Redesigning a minibinder against a phenylacetic acid operon repressor

The target is the phenylacetic acid degradation operon negative regulatory protein from Actinomycetes, a repressor of genes for breaking down phenylacetic acid; the sequence used may be one domain of it.

Target sequence: MAERCWDLDALNADYQAFLERFRAQLPRYRSGRLAPDEALVTRIELFHEWRKFPFRDPGLPLELLPARWCGHDAHQLFKEASELLLPAAERAIDSITGTRREEPVQMSASTI

The binder is a 93-residue helical minibinder.

Starting design: SSFLKKLYEKRIRKAMSKIRNEALAKLNVSPESRKLVESFLKALEKLDFPLEEIIEQIPEAIKKMDGKDLREFLYALLDFQQSYYNFFYFLNQ

Co-folded model of the target and the binder:
């Protein structure tokens, strides 16, 4: 009896923790003022924190879920954050690696 | 059941290996950089792999790779994570 309730409560608590970690950061992501290397690291963290939920969530119909279920909101936040962070993460990669703007003058690869 | 759980985990492992192999096939990097990327993607396939170890490998890659290979590595990481998410999203539909 109690074991089935405990599993959903624990899963929901972890969804809530995911929301608490990332929800407050959305305005920073939306503003585009996040430092590029921070955006890259944050996106890596976001995907790493999310990856464990599909294994733990049985995908129960709404009628069987607790009234305060956080799973949908957590998934929506993940999707929005991942999309917002992608352009800044790509800019970080370009900055770290010395981007296309450093094209050689000729195809012969001579710097002369 | 235990059997169904094992079958599900086997399908996940097969998909993760396929995603890793496809990412590696697209790489245009030196043989030494390829070994580093392959080792890193194999580590990412472990569900209990610590986040700190992932984050620490970026500075190590910066030290070991030129800009072209590093670009290939960082994009391979982003693409692997996205492909991993997409796989699980379709499984839970």
């Amino acid at each position: 009896m109690a074991e089935r309730c405990w599993d959903l409560d624990a899963l929901n608590a972890d969804y809530q923790a995911f929301l608490e970690r990332f929800r407050a950061q959305l305005p920073r992501y939306r503003s585009g003022r996040l430092a590029p290397d921070e955006a890259l690291v944050t996106r890596i963290e976001l995907f790493h924190e999310w990856r464990k939920f599909p294994f733990r969530d049985p995908g129960l119909p709404l009628e069987l879920l607790p009234a305060r279920w956080c799973g949908h909101d957590a998934h929506q936040l993940f999707k929005e954050a991942s999309e917002l962070l992608l352009p800044a993460a790509e800019r970080a990669i370009d900055s770290i690696t010395g981007t296309r703007r450093e094209e050689p003058v000729q195809m012969s690869a001579s710097t002369i | 059941s235990s059997f169904l759980k094992k079958l599900y985990e086997k399908r996940i492992r097969k998909a993760m290996s396929k995603i890793r192999n496809e990412a590696l096939a697209k790489l245009n990097v030196s043989p030494e950089s390829r070994k580093l990327v392959e080792s890193f993607l194999k580590a990412l396939e472990k569900l209990d792999f610590p986040l700190e170890e992932i984050i620490e490998q970026i500075p190590e890659a910066i030290k070991k790779m030129d800009g072209k290979d590093l670009r290939e590595f960082l994009y391979a990481l982003l693409d692997f994570q996205q492909s991993y998410y997409n796989f699980f999203y379709f499984l839970n539909q």

Every structure and every binding outcome described here was computed by a structure prediction model; nothing was measured in an assay.

In the starting model, the binder's long fourth helix lay along the target. Y85 sat among the target's F47, W50 and F78 and hydrogen-bonded to H75, while F88 packed on P54 and F55. Nearby, Q81 and Q82 met a more polar patch around R43 and I44. Farther along, L74, Y75 and L78 covered I93, and R71 formed a salt bridge with D94. The first helix added Y8 and I12 against F55, and the loop around L47 placed backbone hydrogen bonds on R51 and H48. The target surface is therefore mixed: greasy and aromatic in the middle, with basic residues (R43, R51, K52) beside it and acidic ones (E90, D94) toward one end. Each step below made two or three swaps at once, so an outcome belongs to the set unless another step helps to separate them.

Step 1 was I12V/Y85F. I12 packed on the target's F55, and Y85 held the aromatic pocket described above. Predicted binding was unchanged, so the starting design remained the incumbent. V12 still reached F55 and added P54. F85 kept W50 and F78 and gained K79, but lost the hydrogen bond to H75. Phenylalanine has no hydroxyl to make that bond, yet it keeps the ring, which probably explains why the swap was tolerated.

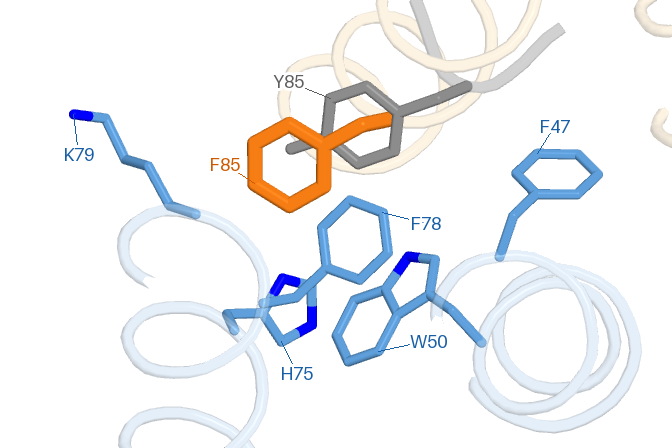
Y85F, with the old side chain in gray, the new one in orange and target residues F47, W50, H75, F78 and K79 in blue. The close-ups each come from a single predicted structure, whose polar contacts are dashed; the text follows the consensus of the predictions, so the two can differ.

Step 2 was K5E/Y89T. K5 had no steady contact with the target, and Y89, near the end of helix 4, packed on H75. The pair left predicted binding about the same, and neither swap was kept. E5 also found no steady partner, and T89 was left with only a marginal contact to H75. Y85 now packed on that histidine, which may have made up for the smaller side chain.

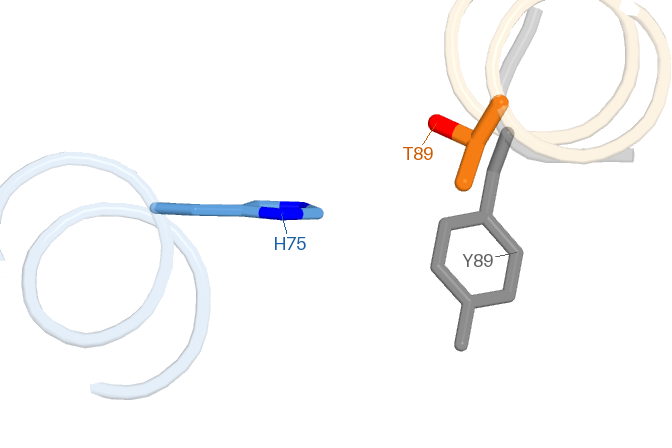
Y89T beside target residue H75.

Step 3 was I62Y/Y85G. I62 packed on the target's I96 from helix 3, and Y85 again filled the aromatic pocket. This pair was predicted to bind about as well as the incumbent, which stayed in place. Y62 made only slight contact with I96, and G85, with no side chain, kept little more than a brush with F78. Elsewhere, L4 gained C5, while K5 and Y8 gained W6. Those contacts may have offset the loss, but they do not fully explain why emptying the pocket cost so little.

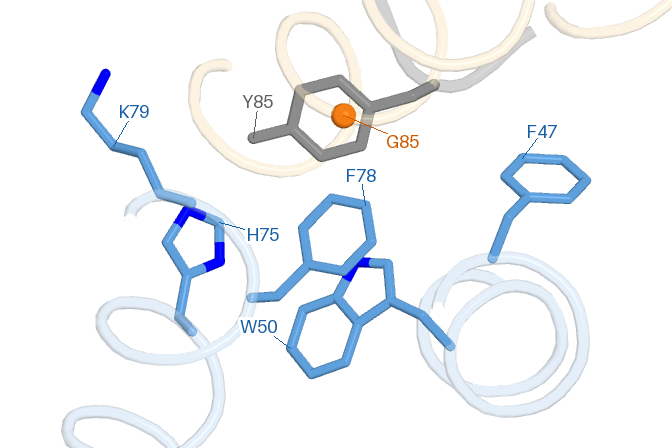
Y85G, with target residues F47, W50, H75, F78 and K79.

Step 4 was L51N/Q81I. L51 packed on E45 and H48. Q81 packed on I44 and F47, and its side chain hydrogen-bonded to the backbone of I44. The combination was predicted to bind more weakly, and the incumbent stood. N51 hydrogen-bonded to H48 through both side chain and backbone but lost E45; I81 kept F47 only. Isoleucine cannot hydrogen-bond through its side chain, a likely part of the cost, though the two swaps cannot be separated.

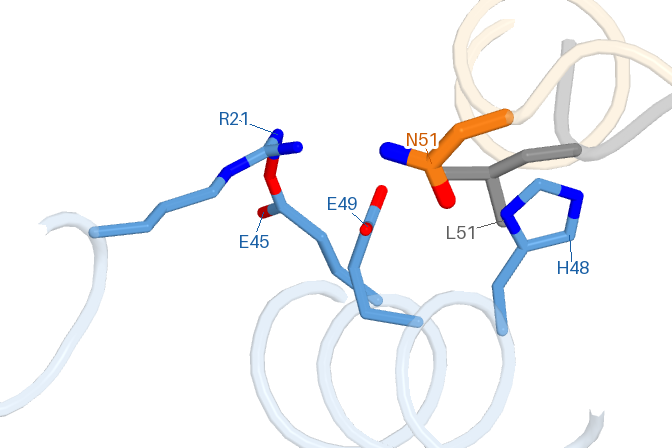
L51N, with target residues R21, E45, H48 and E49.

Step 5 was L47P/G67K/Y89T. L47 packed on F55 and gave a backbone hydrogen bond to R51, G67 lay at the edge near T97, and Y89 packed on H75. Predicted binding was unchanged, and the three swaps were set aside. P47 kept only loose contact with R51, K52 and F55, K67 packed on T97, and T89 had no steady partner. Proline lacks the backbone hydrogen needed to donate a bond, so the lost link to R51 is no surprise; the new lysine contact may have helped to balance it.

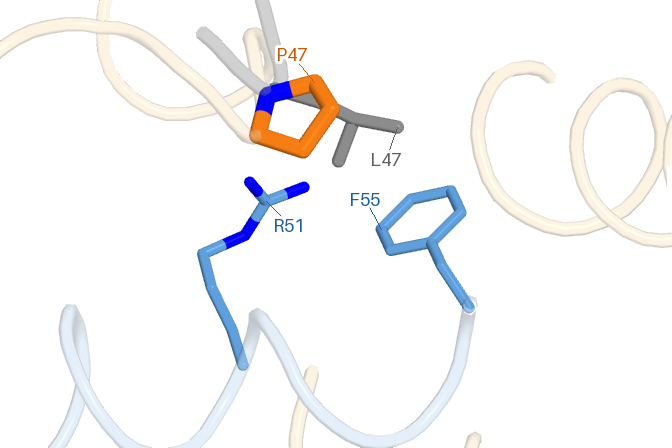
L47P, with target residues R51 and F55.

Step 6 was L47E/Q81E/Y85F. The old residues touched F55 and R51 (L47), I44 and F47 (Q81), and the aromatic pocket with H75 (Y85). Together the swaps were predicted to impair binding, so the incumbent was retained. E47 still packed on F55 but lost the backbone bond to R51. E81 formed a salt bridge with R43, and F85 packed on W50, H75, F78 and K79. The whole binder also shifted on the target. A charged side chain against F55 is a plausible weak point, but the shift makes any single cause uncertain.

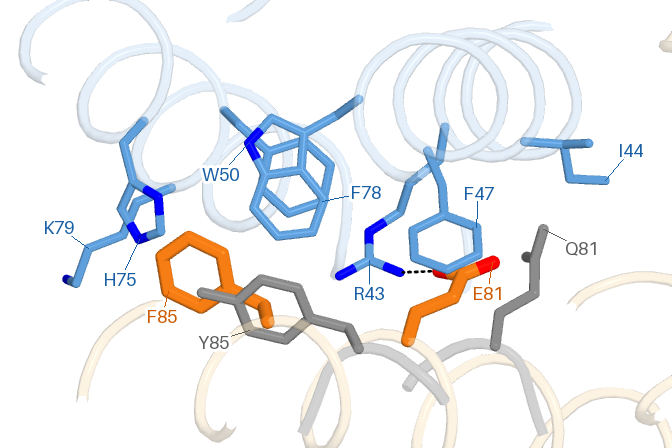
Y85F and Q81E, with target residues R43, I44, F47, W50, H75, F78 and K79.

Step 7 was L44D/Q82I. L44 gave a backbone hydrogen bond to R51, while Q82 hydrogen-bonded to R43 and packed on F47. Predicted binding was greatly reduced, and the incumbent held. D44 kept the backbone bond and added a side-chain bond to H48; I82 had only slight contact with R43 and F47. Losing the polar link to R43 may have contributed, but the listed contacts do not account for so large a drop.

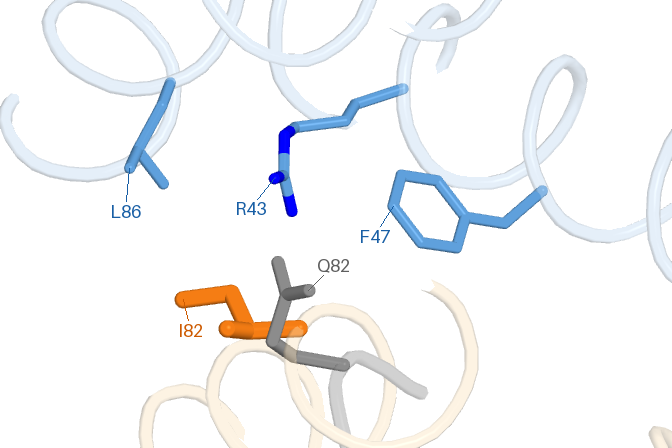
Q82I, with target residues R43, F47 and L86.

Step 8 was L70I/Q81R/Y89F. L70 packed on T97, Q81 sat by I44 and F47, and Y89 packed on H75. This set was predicted to bind far more weakly, and none of it was carried forward. I70 and F89 kept their old partners. R81, however, moved against R51, and the binder shifted as a whole. Two positive charges brought close together repel, which is the likeliest reason for at least part of the loss.

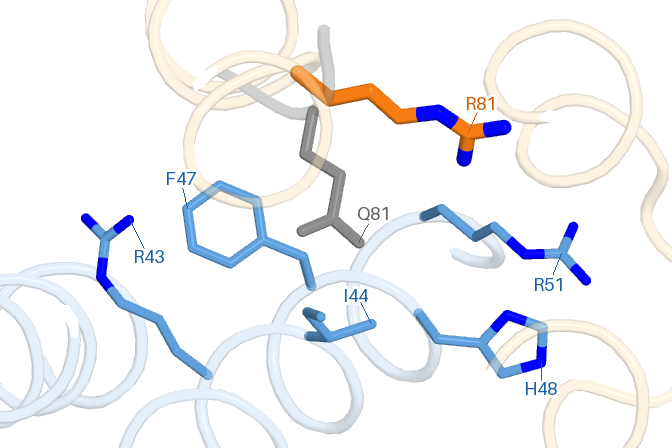
Q81R, with target residues R43, I44, F47, H48 and R51.

Step 9 was L47F/I62T/Q82V. L47 packed on F55 and bonded to R51 through its backbone, I62 packed on I96, and Q82 reached R43 and F47. Predicted binding came out about level, leaving the incumbent as it was. F47 of the binder still packed on the target's F55 without the backbone bond, T62 had no steady contact, and V82 packed on F47, V105 and M107. L70 moved from T97 to I96, which may have covered for the shorter, more polar T62.

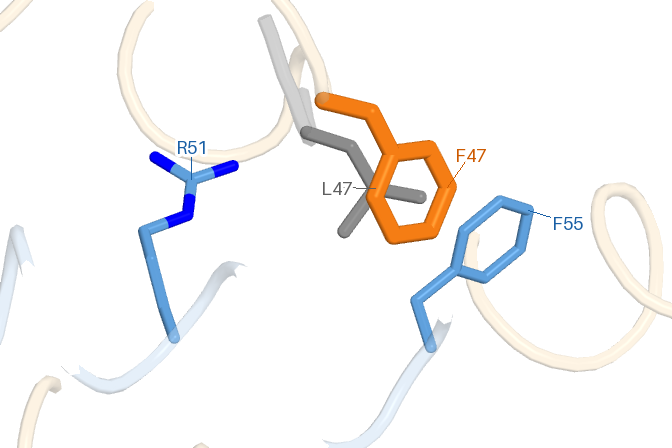
L47F, with target residues R51 and F55.

Step 10 was Y8H/Y85F/N92Q. Y8 packed on F55, Y85 occupied the aromatic pocket, and N92 touched P54 only lightly. The trio is predicted to improve binding, and all three swaps were carried forward as the new incumbent. H8 packed on W6 and F55, and its side chain hydrogen-bonded to the backbone of P54 and D57. F85 packed on W50, H75, F78 and K79, and Q92 hydrogen-bonded to D57. Since Y85F brought no gain in step 1, the benefit probably depends on the other two swaps, whose polar side chains suit this edge of the site.

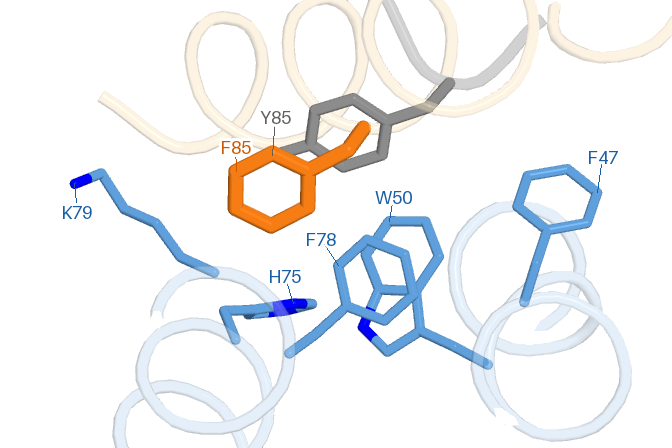
Y85F, with target residues F47, W50, H75, F78 and K79.

Step 11 was I58V/Y84Q. In the new incumbent, I58 packed on I44, and Y84 packed on F47, W50, R51 and P54 while its side chain hydrogen-bonded to the backbone of R51. The double swap was predicted to diminish binding, and the incumbent stayed. V58 barely reached I44, and Q84 had no steady contact at all. Glutamine lacks the aromatic ring that had covered several target residues, so its loss is a likely contributor.

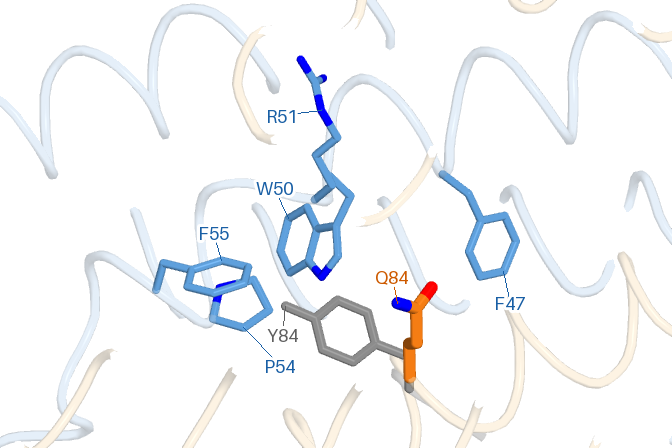
Y84Q, with target residues F47, W50, R51, P54 and F55.

Step 12 was L4R/L74Y/Y89R. L4 packed on C5, L74 on I93 and I96, and Y89 lay near Q76 with little contact. The result is predicted to bind more weakly, and the swaps were dropped. R4 lost its firm contact with C5, Y74 packed on L40 and I93 but no longer on I96, and R89 only grazed K79. Y75 also lost E90 and I93. A bulkier ring at 74 may have disturbed this greasy end, though the other swaps could share the blame.

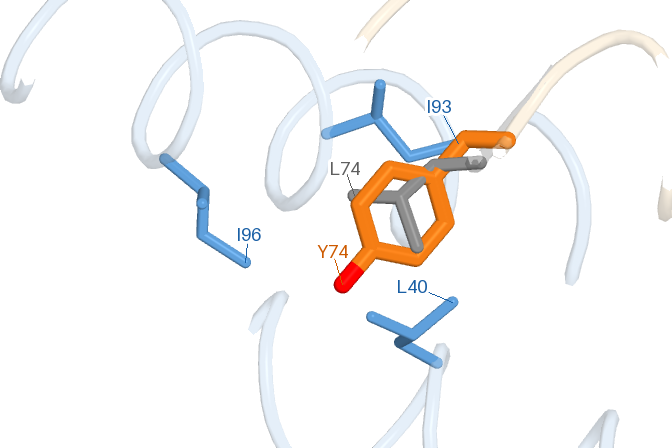
L74Y, with target residues L40, I93 and I96.

Step 13 was P50N/Q81R. P50 had slight contact with H48; Q81 now hydrogen-bonded to R43 and packed on F47. The pair was predicted to impair binding severely, so the incumbent was kept. N50 behaved much as P50 had. R81 still packed on F47 and bonded to the backbone of I44, but its bond to R43 was gone. Placing a positive charge in this basic patch is again the likely problem.

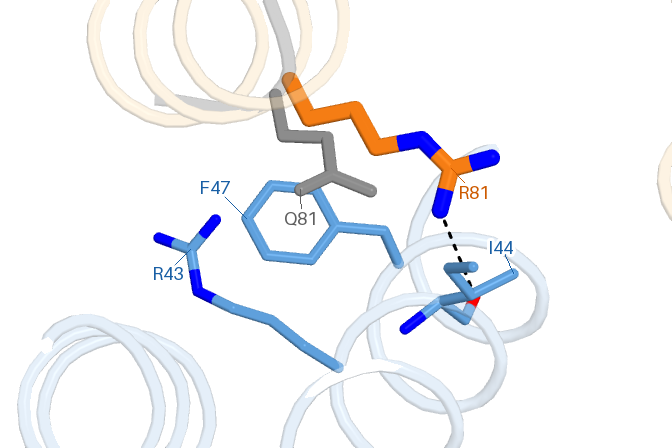
Q81R, with target residues R43, I44 and F47.

Step 14 was L4E/I58M. L4 packed on C5, and I58 packed on I44. Predicted binding was reduced, and neither swap was adopted. E4 made only faint contact with C5 and W6, whereas M58 kept I44. A charged side chain suits this greasy spot poorly, so L4E is the likelier source of the loss.

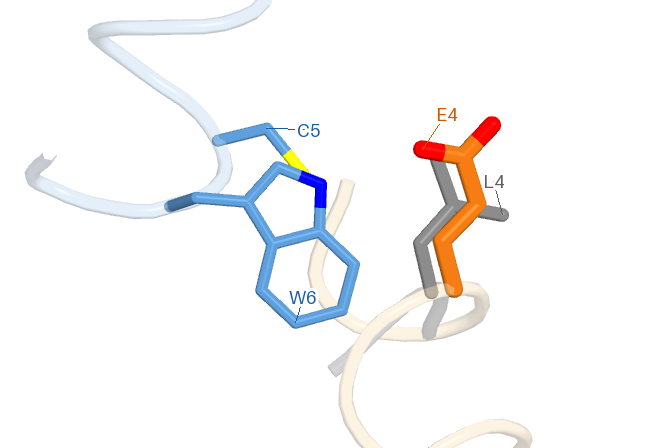
L4E, with target residues C5 and W6.

Step 15 was D48Q/F88W. D48 sat loosely by R51, and F88 packed on W50, F53, P54, D57 and H75. Predicted binding was essentially unchanged, and the incumbent remained. Q48 stayed loosely by R51, while W88 packed on W50, P54 and H75, giving up F53 and D57. The larger ring kept the core of the contact without adding to it, which fits a neutral result.

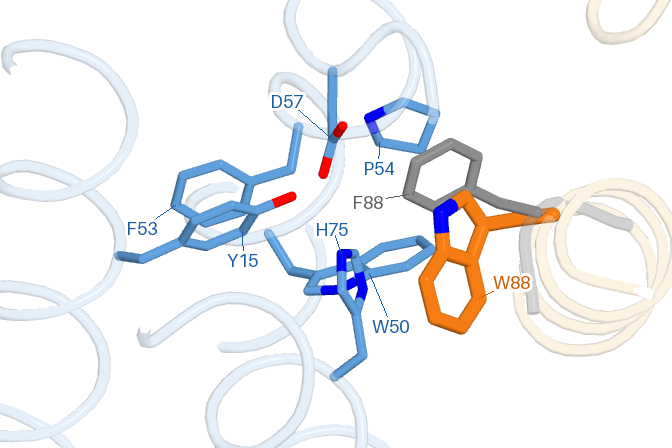
F88W, with target residues Y15, W50, F53, P54, D57 and H75.

Step 16 was F49T/F88A. F49 gave a backbone hydrogen bond to R51, and F88 made the same broad contacts as before. The pair is predicted to boost binding, and both swaps joined the incumbent. T49 kept its bond to R51, as a backbone bond can survive a side-chain swap. A88 packed only on W50 and P54, and several contacts elsewhere were lost. The contacts therefore do not explain the gain, and its source within the pair is unknown.

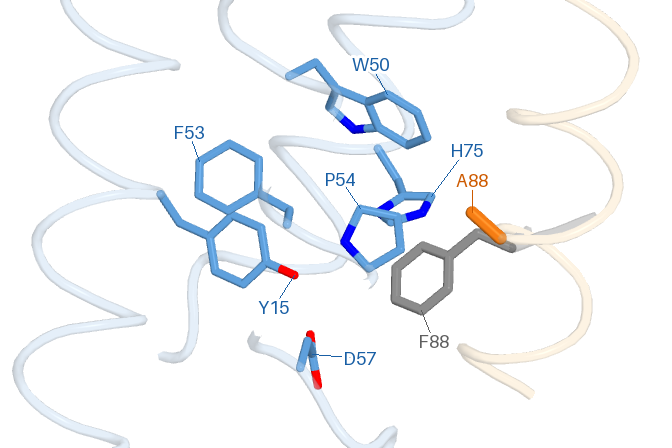
F88A, with target residues Y15, W50, F53, P54, D57 and H75.

Step 17 was L4A/Q81E. L4 now touched W6 only lightly, and Q81 hydrogen-bonded to R43 and packed on F47. Predicted binding was unchanged, and the incumbent stood. A4 packed on W6, and E81 kept F47 while forming a salt bridge with R43. Opposite charges attract, which probably helped glutamate to be tolerated here, even though T49 lost its backbone bond to R51.

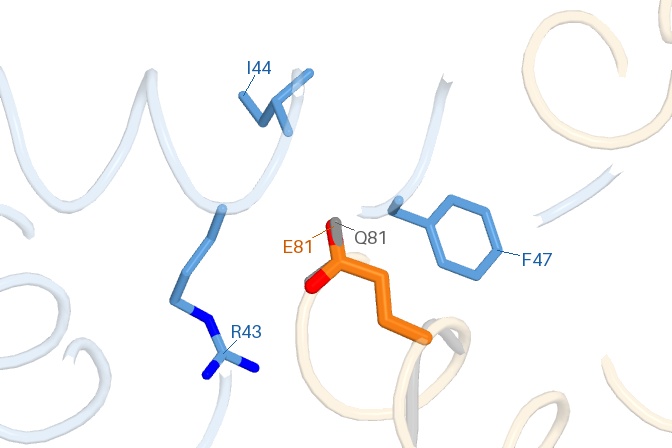
Q81E, with target residues R43, I44 and F47.

The best design overall was the one from step 16, carrying Y8H, F49T, Y85F, F88A and N92Q. It is predicted to bind far more tightly than the starting design.

Final design: SSFLKKLHEKRIRKAMSKIRNEALAKLNVSPESRKLVESFLKALEKLDTPLEEIIEQIPEAIKKMDGKDLREFLYALLDFQQSYFNFAYFLQQ

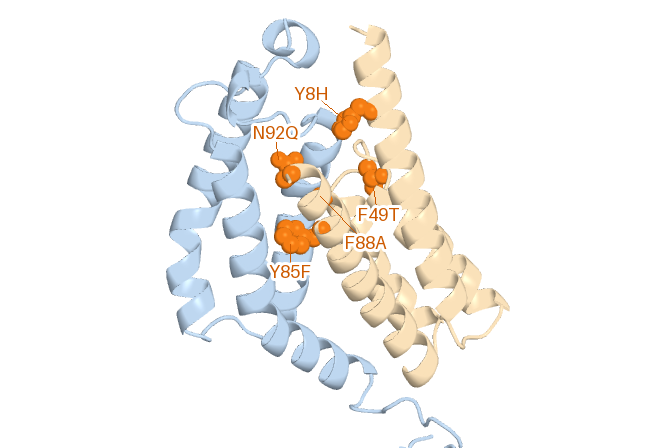
The whole final complex, with the target in pale blue, the binder in pale orange and the side chains that differ from the start as orange spheres.

Taken together, the predictions favor a binder whose fourth helix carries most of the interface. At 84, they favor an aromatic side chain over F47, W50, R51 and P54; glutamine there came with a loss, though alongside I58V. At 85, phenylalanine served as well as tyrosine, so the hydroxyl appears dispensable, and even glycine was tolerated in one pairing. At 88, a large ring is not required: tryptophan was neutral, and alanine was part of an improvement.

Position 81 faces R43 and calls for a neutral polar or acidic side chain. Arginine should be avoided, since both sets containing it were predicted to be far worse. Glutamate was neutral in one set and part of a loss in another, so it is acceptable rather than helpful. At 74, leucine against I93 and I96 is the safer choice, and R71 opposite D94 is a sensible charge match to preserve.

On the first helix, histidine at 8 can pack on W6 and F55 and reach the backbone of P54 and D57; it arrived with Q92, so the credit is shared. Position 4 favors a small or greasy residue near C5 and W6, as both sets with a charged one lost ground. In the loop, L47 can become proline or phenylalanine at little predicted cost, while glutamate is riskier. L44D is best avoided: its set fell sharply, while another greasy residue at 82, valine, was tolerated in a different set. Positions 62 and 89 look more forgiving, since threonine was tolerated at both, and they offer room for change when the central contacts are kept.